# Fitting a helical minibinder to a bacterial AAA domain-containing protein

The binder covers a surface built mainly from two stretches of the target, a bacterial AAA domain-containing protein. One is a helix and its following loop, with exposed phenylalanines and accessible backbone groups. The other is a region of strands and loops where leucines sit among acidic side chains.

Target sequence: MKVLAVYHNKGGVGKTTTVINLAAALSKKNKRVLVIDLDSQANTTFAAGLVKFQDEIHDNLKDNYIYQVIASRKDYSISDVARKSDFTNPPFYVVPSHIDLMEHEQELIQQPQALTRLLKKLDDVRKQYDVVLIDTPPSLNLYARIALITADYLLIPSDLRPFANEGLRNVRRFVNGVNEFRDSIKKEPIEILGVIASKLGTATKFREYTLPRMIEIVEQQYGFSVLDSKIFERRETSKAIERLKEVGDLLIPDPISILDDDPKSQAAEEFEKLAQEVIQLVHI

Starting binder sequence: MLTWKEIKEELKKIFKKNNLKVSDEELYYAVYAYIMINAGKGYTLESLEKFAKKYIKLKRKRRQ

Predicted starting complex, target first:
């Protein structure tokens, strides 16, 4: 089982779209995928279609999400809180987040063992999943630290623009601090797989002339490898995530992967290539 | 940036002002749809009003 944290210090870089469609693409390549949503905004939980009205379904999300996994020593295993997502076929599993997660940070900071509970509980499911993707909040908080302590590998979605590139220095410093903690618990340093060029413009001049120079800057000035796979900003991808279904008078969110909604699209091809590259890099 | 509760309250006000009666369940899923559409873009009154106008238009069209 390989554990990948998906993290950037800056938001708005296409992290959620990349996580959820990478999970779908890996699932379509017959990998047993677990997604862990550690972001208090819960965007990946929403994109996975896991938020239900309480009285329609016996949904106990606020009582059974990532918080209970981190906060409880022996109760709330990964299997107790993981939920099947129909975002893609075949489905994958998600440990959901909730908006209340940030309210618990102060409490959890007082518990030194909170830093390693996710790592320890993931060991119990090593034979159930081939790959774990951790959707990591764009911050330096406790939950971002837990993600980087837990993961074997780091993937960094970035639009390669100056604002996001400035965040890469913060990523480097944060990784160095996390590696000091990992060393104190006799865990190997996290392996930085590289930057995923994401949320890219589709203009021909950008792709042919600007993008190669942006990649060169990231590699030479910031010292991060950039993956071969590139994720362009495409309306078909967002439309699939934003999909609604009618149930009587209700308009219910019904998100679906781009690989299921339009498998022949350029967007689907990009995520398929990304999944193949990740499979080769982490040997799954 | 608006919280879930603030989004829900503002959306309810906009729907009421536009004579759109919604159940608690319908309002819940409208908030959910707004969050999915605006994920990573920020939750502002401007984007919420834009979403609400589109949502109301869609609901009225379906009732015809």
């Amino acid at each position: 089982m390989k554990v990948l944290a998906v993290y950037h210090n800056k938001g708005g870089v296409g992290k959620t779209t990349t996580v959820i469609n990478l999970a779908a693409a890996l699932s379509k390549k017959n990998k047993r995928v677990l997604v862990i949503d550690l972001d208090s905004q819960a965007n990946t939980t929403f994109a996975a279609g896991l938020v239900k009205f309480q009285d329609e379904i016996h949904d106990n999300l606020k009582d059974n999400y990532i918080y209970q996994v981190i906060a409880s020593r022996k109760d709330y295993s990964i299997s107790d809180v993981a939920r099947k997502s129909d975002f893609t076929n075949p489905p994958f599993y998600v440990v959901p987040s909730h908006i209340d997660l940030m309210e618990h940070e102060q409490e959890l900071i007082q518990q030194p063992q909170a830093l390693t509970r996710l790592l320890k509980k993931l060991d119990d499911v090593r034979k159930q999943y081939d790959v774990v993707l951790i959707d990591t909040p764009p911050s330096l908080n406790l939950y971002a630290r837990i993600a980087l302590i837990t993961a074997d590998y780091l993937l960094i979605p970035s639009d390669l623009r100056p604002f996001a590139n400035e965040g890469l220095r913060n990523v480097r410093r944060f990784v160095n601090g996390v590696n000091e903690f990992r060393d104190s618990i006799k865990k190997e340093p996290i392996e930085i797989l590289g930057v995923i060029a994401s949320k890219l413009g589709t203009a021909t001049k950008f792709r042919e002339y600007t993008l190669p120079r942006m990649i060169e800057i990231v590699e030479q000035q910031y010292g991060f490898s950039v993956l071969d796979s590139k994720i362009f900003e495409r309306r078909e991808t967002s439309k699939a995530i934003e999909r609604l279904k009618e149930v009587g008078d209700l308009l219910i969110p019904d998100p679906i992967s781009i690989l299921d909604d339009d498998p022949k699209s350029q967007a689907a091809e990009e995520f398929e290539k990304l999944a193949q590259e990740v499979i080769q890099l982490v040997h799954i | 940036m608006l919280t879930w509760k603030e989004i829900k309250e503002e959306l309810k006000k906009i729907f009421k002002k536009n004579n759109l009666k919604v159940s608690d369940e319908e309002l819940y899923y409208a908030v959910y749809a707004y969050i999915m559409i605006n994920a990573g873009k920020g939750y502002t009154l401007e984007s919420l009003e834009k979403f609400a106008k589109k949502y109301i238009k869609l609901k009225r069209k379906r009732r015809q």

The binder has 64 residues in three helices. Its second helix spans both stretches, from target Phe46 and Phe53 across to Glu242 and Leu250, while its third lies against target Leu251. All structures and effects described here are computed predictions, not measurements. Each step makes one or more replacements in the best design so far and is judged against that design.

## Step 1: I37F

Binder Ile37, on the second helix, rests against target Glu242. Replacing it with phenylalanine is predicted to boost binding, and the change is kept. The ring still meets Glu242 and also reaches target Leu244. That added hydrophobic contact probably outweighs the packing lost by binder Ala39 and Leu58.

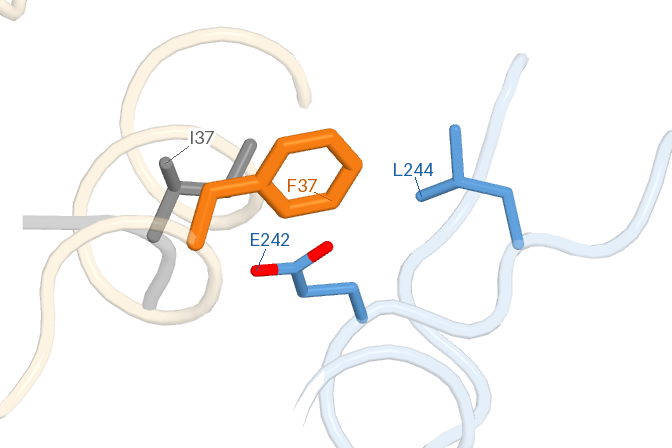
I37F beside target Glu242 and Leu244, with the old side chain gray, the new one orange and target residues blue. In every panel, a dashed line is a polar contact in that particular model; the text counts only contacts that most of the models share.

## Step 2: D24L, E25Y and Y28F

All three binder residues touch target Phe53 from early in the second helix. Glu25 also meets target Leu250, and Tyr28 lies on target Val51 and Lys52, hydrogen bonding to the latter's backbone. Predicted binding is sharply reduced, and the set is dropped. The new side chains keep the same neighbors, but Phe28 has no hydroxyl for the hydrogen bond. That loss may contribute, though it cannot be separated from the other replacements.

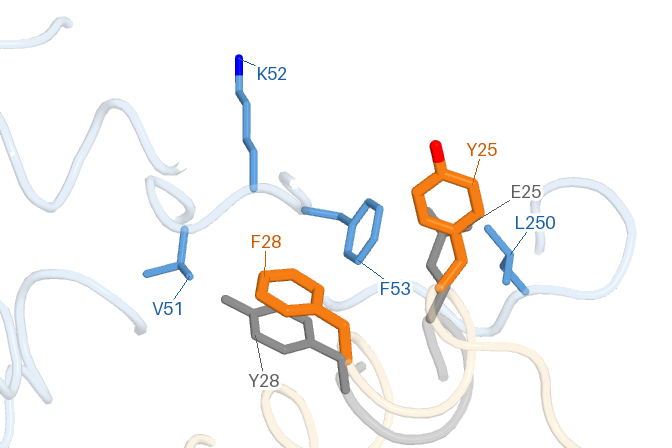
Y28F and E25Y with target Val51, Lys52, Phe53 and Leu250.

## Step 3: F37M

Binder Phe37 lies across target Glu242 and Leu244. With methionine there, predicted binding is essentially unchanged, so phenylalanine stays. Met37 touches only Glu242, which suggests that a long, flexible side chain can serve here and that the Leu244 contact is not the whole explanation for step 1.

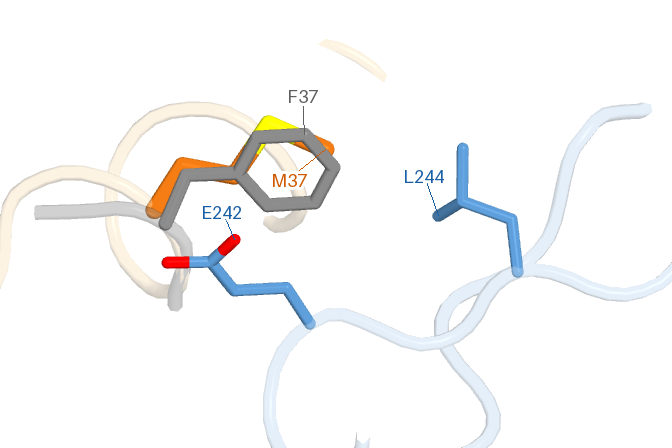
F37M beside target Glu242 and Leu244.

## Step 4: Y32W, I35A and Y55Q

Binder Tyr32 sits among target Phe46, Val51 and Pro253 and hydrogen bonds to the Phe46 backbone. Binder Ile35 also touches Phe46, while Tyr55, on the third helix, covers target Leu251. This variant is expected to be a much weaker binder and is discarded. It cannot be placed reliably on the target. Crowding by tryptophan and lost hydrophobic packing at the other two positions are both plausible causes.

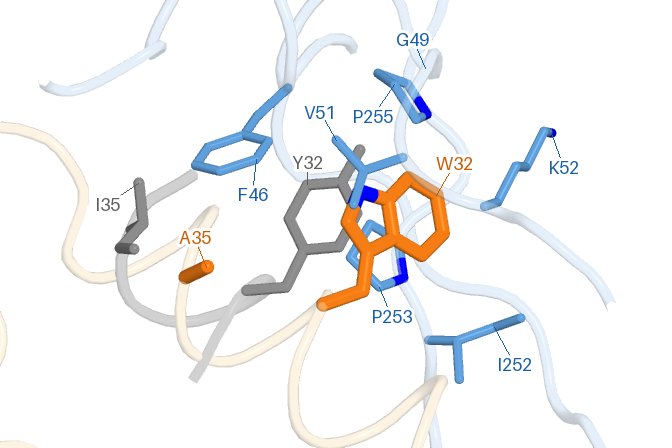
Y32W and I35A near target Phe46, Val51 and Pro253.

## Step 5: D24E, E25D and F37S

Binder Asp24 and Glu25 lean on target Phe53, Glu25 also meets target Leu250, and Phe37 covers target Glu242 and Leu244. Together the replacements are predicted to diminish binding greatly, and none is kept. No dependable arrangement emerges. The acid swaps preserve charge, so losing the ring is the natural suspect, although this step does not isolate it.

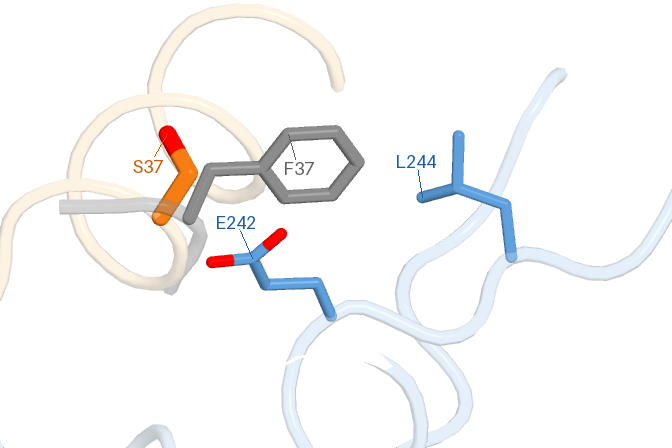
F37S with target Glu242 and Leu244.

## Step 6: E25N, M36F and K59F

Binder Glu25 contacts target Phe53 and Leu250, and Met36 nestles among target Phe46, Ala47, Ile241 and Pro255. From the third helix, Lys59 lies along target Leu251 and hydrogen bonds to the Asp249 backbone. Predicted binding is again much reduced, and the variant is set aside. Its position on the target is uncertain, but a rigid ring may not fit where methionine did, and Phe59 cannot make lysine's hydrogen bond.

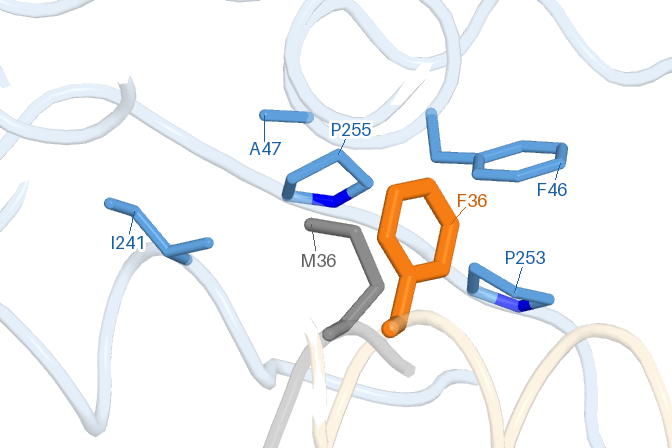
M36F among target Phe46, Ala47, Ile241, Pro253 and Pro255.

## Step 7: E26L, Y32M and A33V

Along the second helix, binder Glu26 touches target Leu250, Tyr32 engages target Phe46, Val51 and Pro253, and Ala33 just grazes target Leu244 and Pro253. The result is expected to be a weaker binder and is not retained. Val33 now sits against Leu244 and Pro253, but Leu26 hardly reaches the target and Met32 keeps only Val51. Binder Asp24 and Glu25 also leave target Phe53, so the losses seem to outweigh the gains.

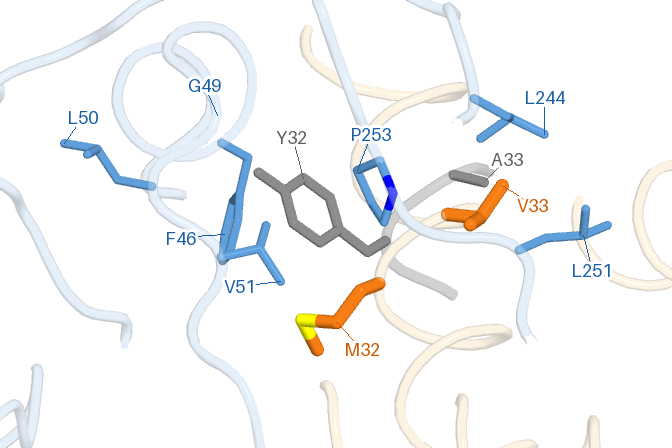
Y32M and A33V with target Phe46, Val51, Leu244 and Pro253.

## Step 8: Y32Q, I35L and M36S

Binder Tyr32, Ile35 and Met36 surround target Phe46, with Tyr32 supplying the hydrogen bond to its backbone. Predicted binding is improved, and all three replacements carry forward.

Ser36 takes over that hydrogen bond, Leu35 stays on Phe46, and Gln32 touches target Val51 and Pro253. Elsewhere, binder Tyr29 gains a bond to the target Lys52 backbone and contact with Leu250, while Phe37 reaches target Arg243. Smaller side chains may let the helix settle differently, but the credit belongs to the combination.

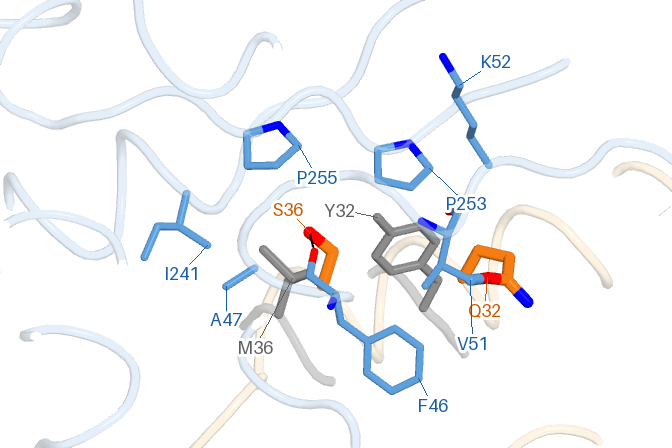
Y32Q and M36S near target Phe46, Val51, Ile241 and Pro253.

## Step 9: E25D, F37L and Y43F

Binder Glu25 now touches target Leu250, Phe37 spans target Glu242, Arg243 and Leu244, and Tyr43, in the loop after the second helix, hydrogen bonds to target Asn43. The trio is predicted to diminish binding severely and is rejected. There is no trustworthy complex to inspect. Phe43 lacks the bonding hydroxyl and the other two side chains are shorter, so any of them could contribute.

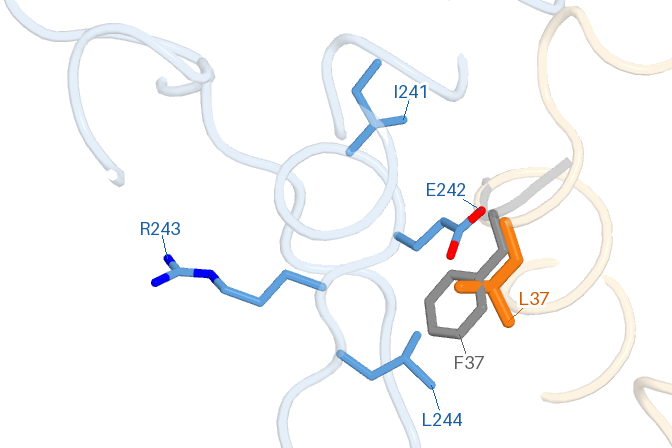
F37L beside target Ile241, Glu242, Arg243 and Leu244.

## Step 10: F37L

Here the only change is at binder Phe37, over target Glu242 to Leu244. Predicted binding is greatly reduced, and phenylalanine remains. The binder again has no well-defined placement, and this replacement alone could account for step 9. Since methionine was tolerated, albeit in an earlier design, the position probably needs a reach or shape that branched leucine lacks.

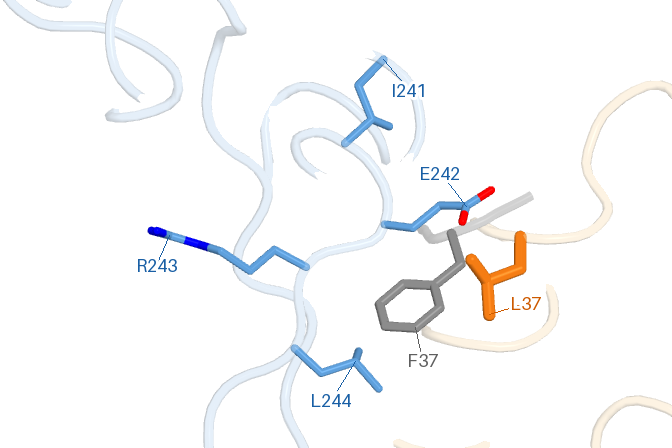
F37L with the target segment from Ile241 to Leu244.

## Step 11: E25K

This replacement reverses the charge of binder Glu25, which rests on target Leu250. Predicted binding is about the same, and glutamate is retained. Lys25 also lies on Leu250, and binder Lys41 gains a salt bridge to target Glu242. The contact at position 25 likely depends more on the side chain's hydrocarbon stem than on its charge.

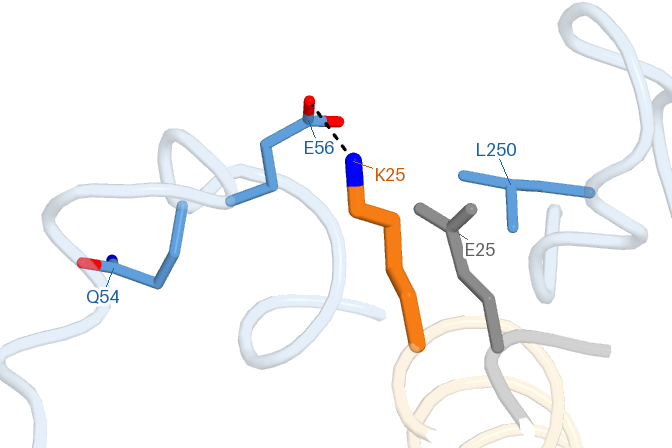
E25K near target Gln54, Glu56 and Leu250.

## Step 12: Y29E

Binder Tyr29 bridges the two target stretches, hydrogen bonding to the backbone of Lys52, Phe53 and Gln54 while touching Leu250 and Ile252. The glutamate variant is expected to be a far weaker binder and is dropped. Its contacts cannot be read with confidence. Presumably it loses the ring's packing and brings a charge against hydrophobic side chains.

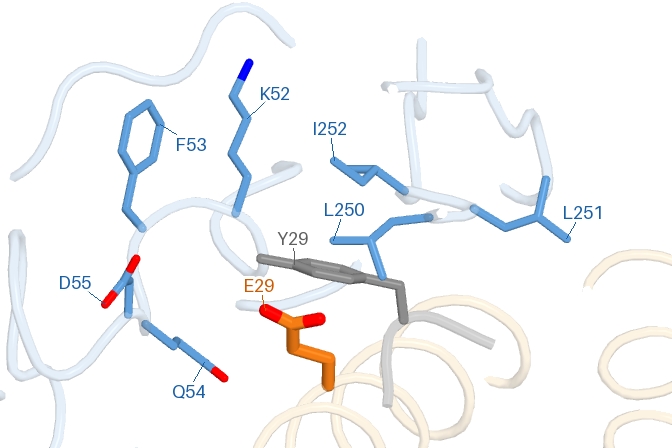
Y29E with target Lys52, Phe53, Gln54, Leu250 and Ile252.

## Step 13: Y28N, F37Y and Y55W

In the best design so far, binder Tyr28 touches target Glu56, Phe37 covers target Glu242 to Leu244, and Tyr55 lies on target Leu251. The replacements leave predicted binding roughly unchanged and are not adopted. Asn28 only brushes target Asp55, Tyr37 hydrogen bonds to the Glu242 backbone, and Trp55 reaches both Leu244 and Leu251. Binder Ser36 and Tyr29 lose their bonds to target Phe46 and Lys52, respectively, so gains and losses may cancel.

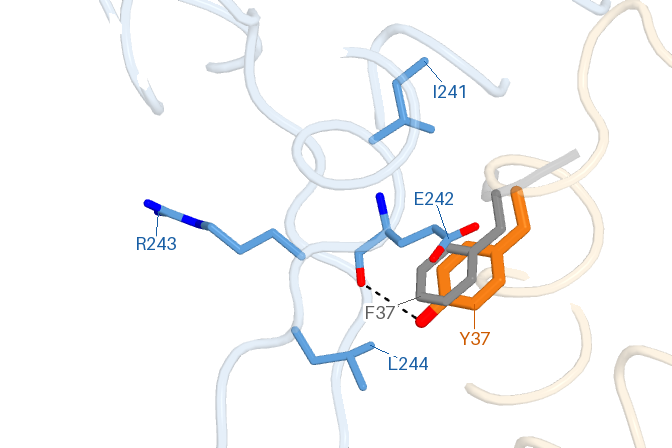
F37Y beside target Ile241, Glu242, Arg243 and Leu244.

## Step 14: A39P

Binder Ala39, just past the second helix, tucks against target Asn43 and Ala47. Proline is predicted to diminish binding, so alanine stays. Pro39 meets target Thr16 instead, and binder Gly40 loses its backbone hydrogen bond to Asn43. Proline's constrained backbone probably reshapes the loop, at a cost that new contacts from binder Tyr43 do not repay.

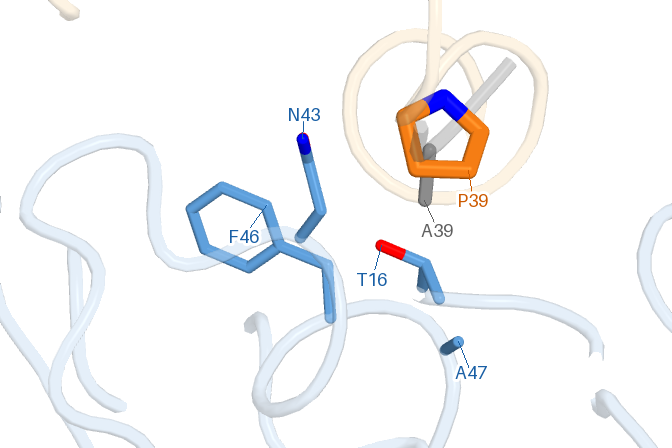
A39P among target Thr16, Asn43, Phe46 and Ala47.

## Step 15: Y29D

Aspartate now replaces binder Tyr29, between the target's Lys52 loop and Leu250 and Ile252. Predicted binding is heavily reduced, and tyrosine is kept. As with glutamate, no reliable binding mode appears. Neither acid seems able to stand in for a ring and hydroxyl, though the two steps cannot distinguish lost contacts from an unwelcome charge.

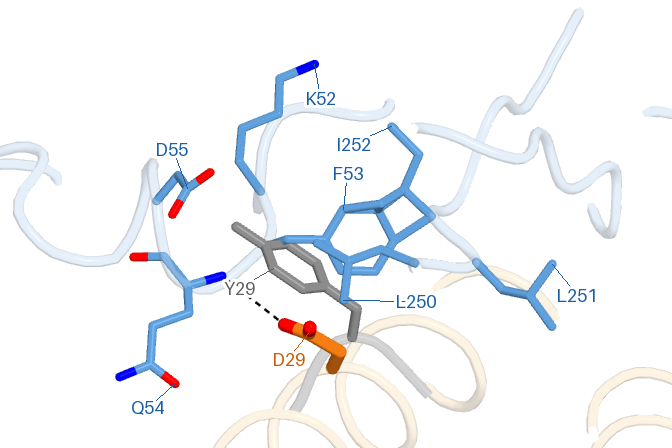
Y29D with target Lys52, Phe53, Gln54, Leu250 and Ile252.

## Step 16: W4Y, Y43W and R62M

Binder Trp4, on the first helix, touches target Phe46, and Tyr43 hydrogen bonds to target Asn43. Late in the third helix, Arg62 forms a salt bridge with target Glu246 and bonds to the Gly248 backbone. This variant is expected to be a stronger binder and becomes the best design so far.

Tyr4 makes no consistent contact, but Trp43 lies against target Gln41 and Phe46, and Met62 against target Glu246, Asp249 and Leu251. Binder Lys41 also pairs with target Glu242. Broader packing may more than replace the lost polar bonds, though no single replacement can be credited.

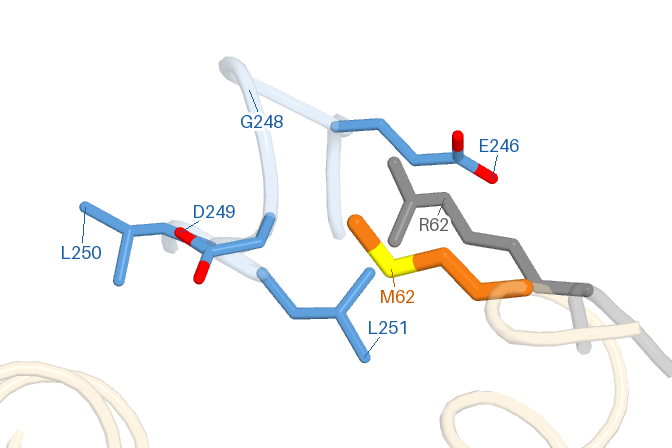
R62M near target Glu246, Gly248, Asp249 and Leu251.

## Step 17: E26V, F37E and K41R

Binder Glu26 sits near the similarly charged target Asp249, and Phe37 covers target Glu242 to Leu244. In the binder's loop, Lys41 hydrogen bonds to target Ser238 and pairs with Glu242. The replacements are predicted to diminish binding markedly and are discarded. Val26 rests on target Leu250 and Arg41 preserves lysine's interactions, but Glu37 loses Arg243 and Leu244 and puts its charge beside Glu242. That makes F37E the likeliest cause, though it is not tested alone.

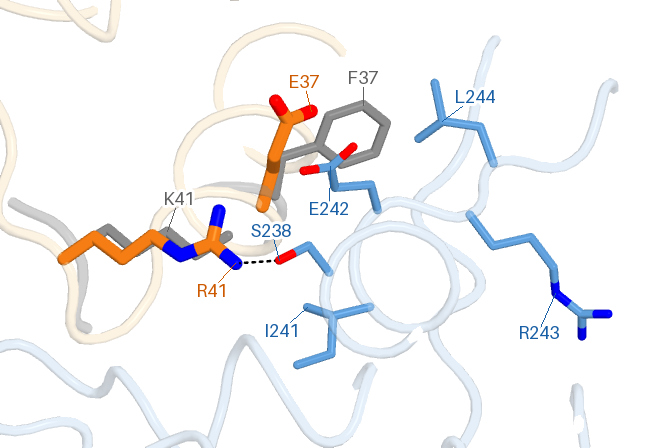
F37E and K41R with target Ser238, Glu242, Arg243 and Leu244.

## The final design

The best design overall comes from step 16. It carries W4Y, Y32Q, I35L, M36S, I37F, Y43W and R62M, has a confidently modelled interface, and is expected to be a much stronger binder than the starting design.

Final binder sequence: MLTYKEIKEELKKIFKKNNLKVSDEELYYAVQAYLSFNAGKGWTLESLEKFAKKYIKLKRKMRQ

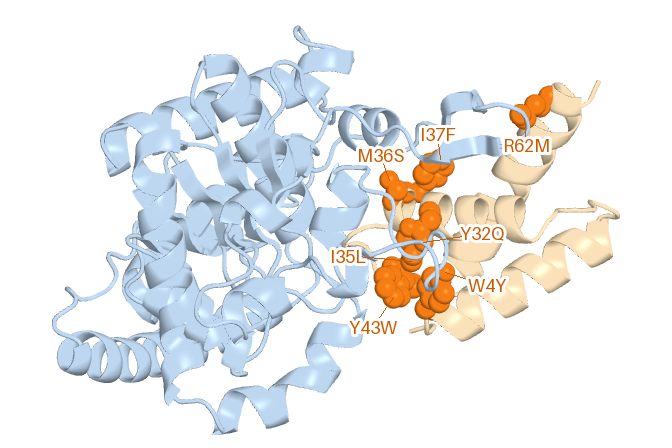
The whole final complex, with the target pale blue, the binder pale orange and side chains that differ from the start as orange spheres.

## What this target wants from a binder

The predictions favor an aromatic ring at binder position 37, over target Glu242 to Leu244. Methionine is tolerated in an early design, and tyrosine in one combination. They also favor tyrosine at position 29, against target Leu250 and Ile252. In the final model, neighboring Tyr28 supplies the hydrogen bonds to the target backbone from Lys52 to Gln54, so which tyrosine plays that role is less certain.

Around target Phe46, the favored combination is binder Gln32, Leu35 and Ser36, pairing hydrophobic cover with a backbone hydrogen bond. In the binder's loop, Ala39 and Gly40 fit against target Asn43, Lys41 complements target Glu242, and Trp43 adds packing on Phe46. From the third helix, Tyr55, Lys59 and Met62 cover target Leu251 with aromatic or long side chains. Position 25 accepts either glutamate or lysine.

The predictions argue most directly against acids at position 29, leucine at 37 and proline at 39. Evidence from combined replacements also cautions against serine or glutamate at 37 and against larger rings at 32 or 36.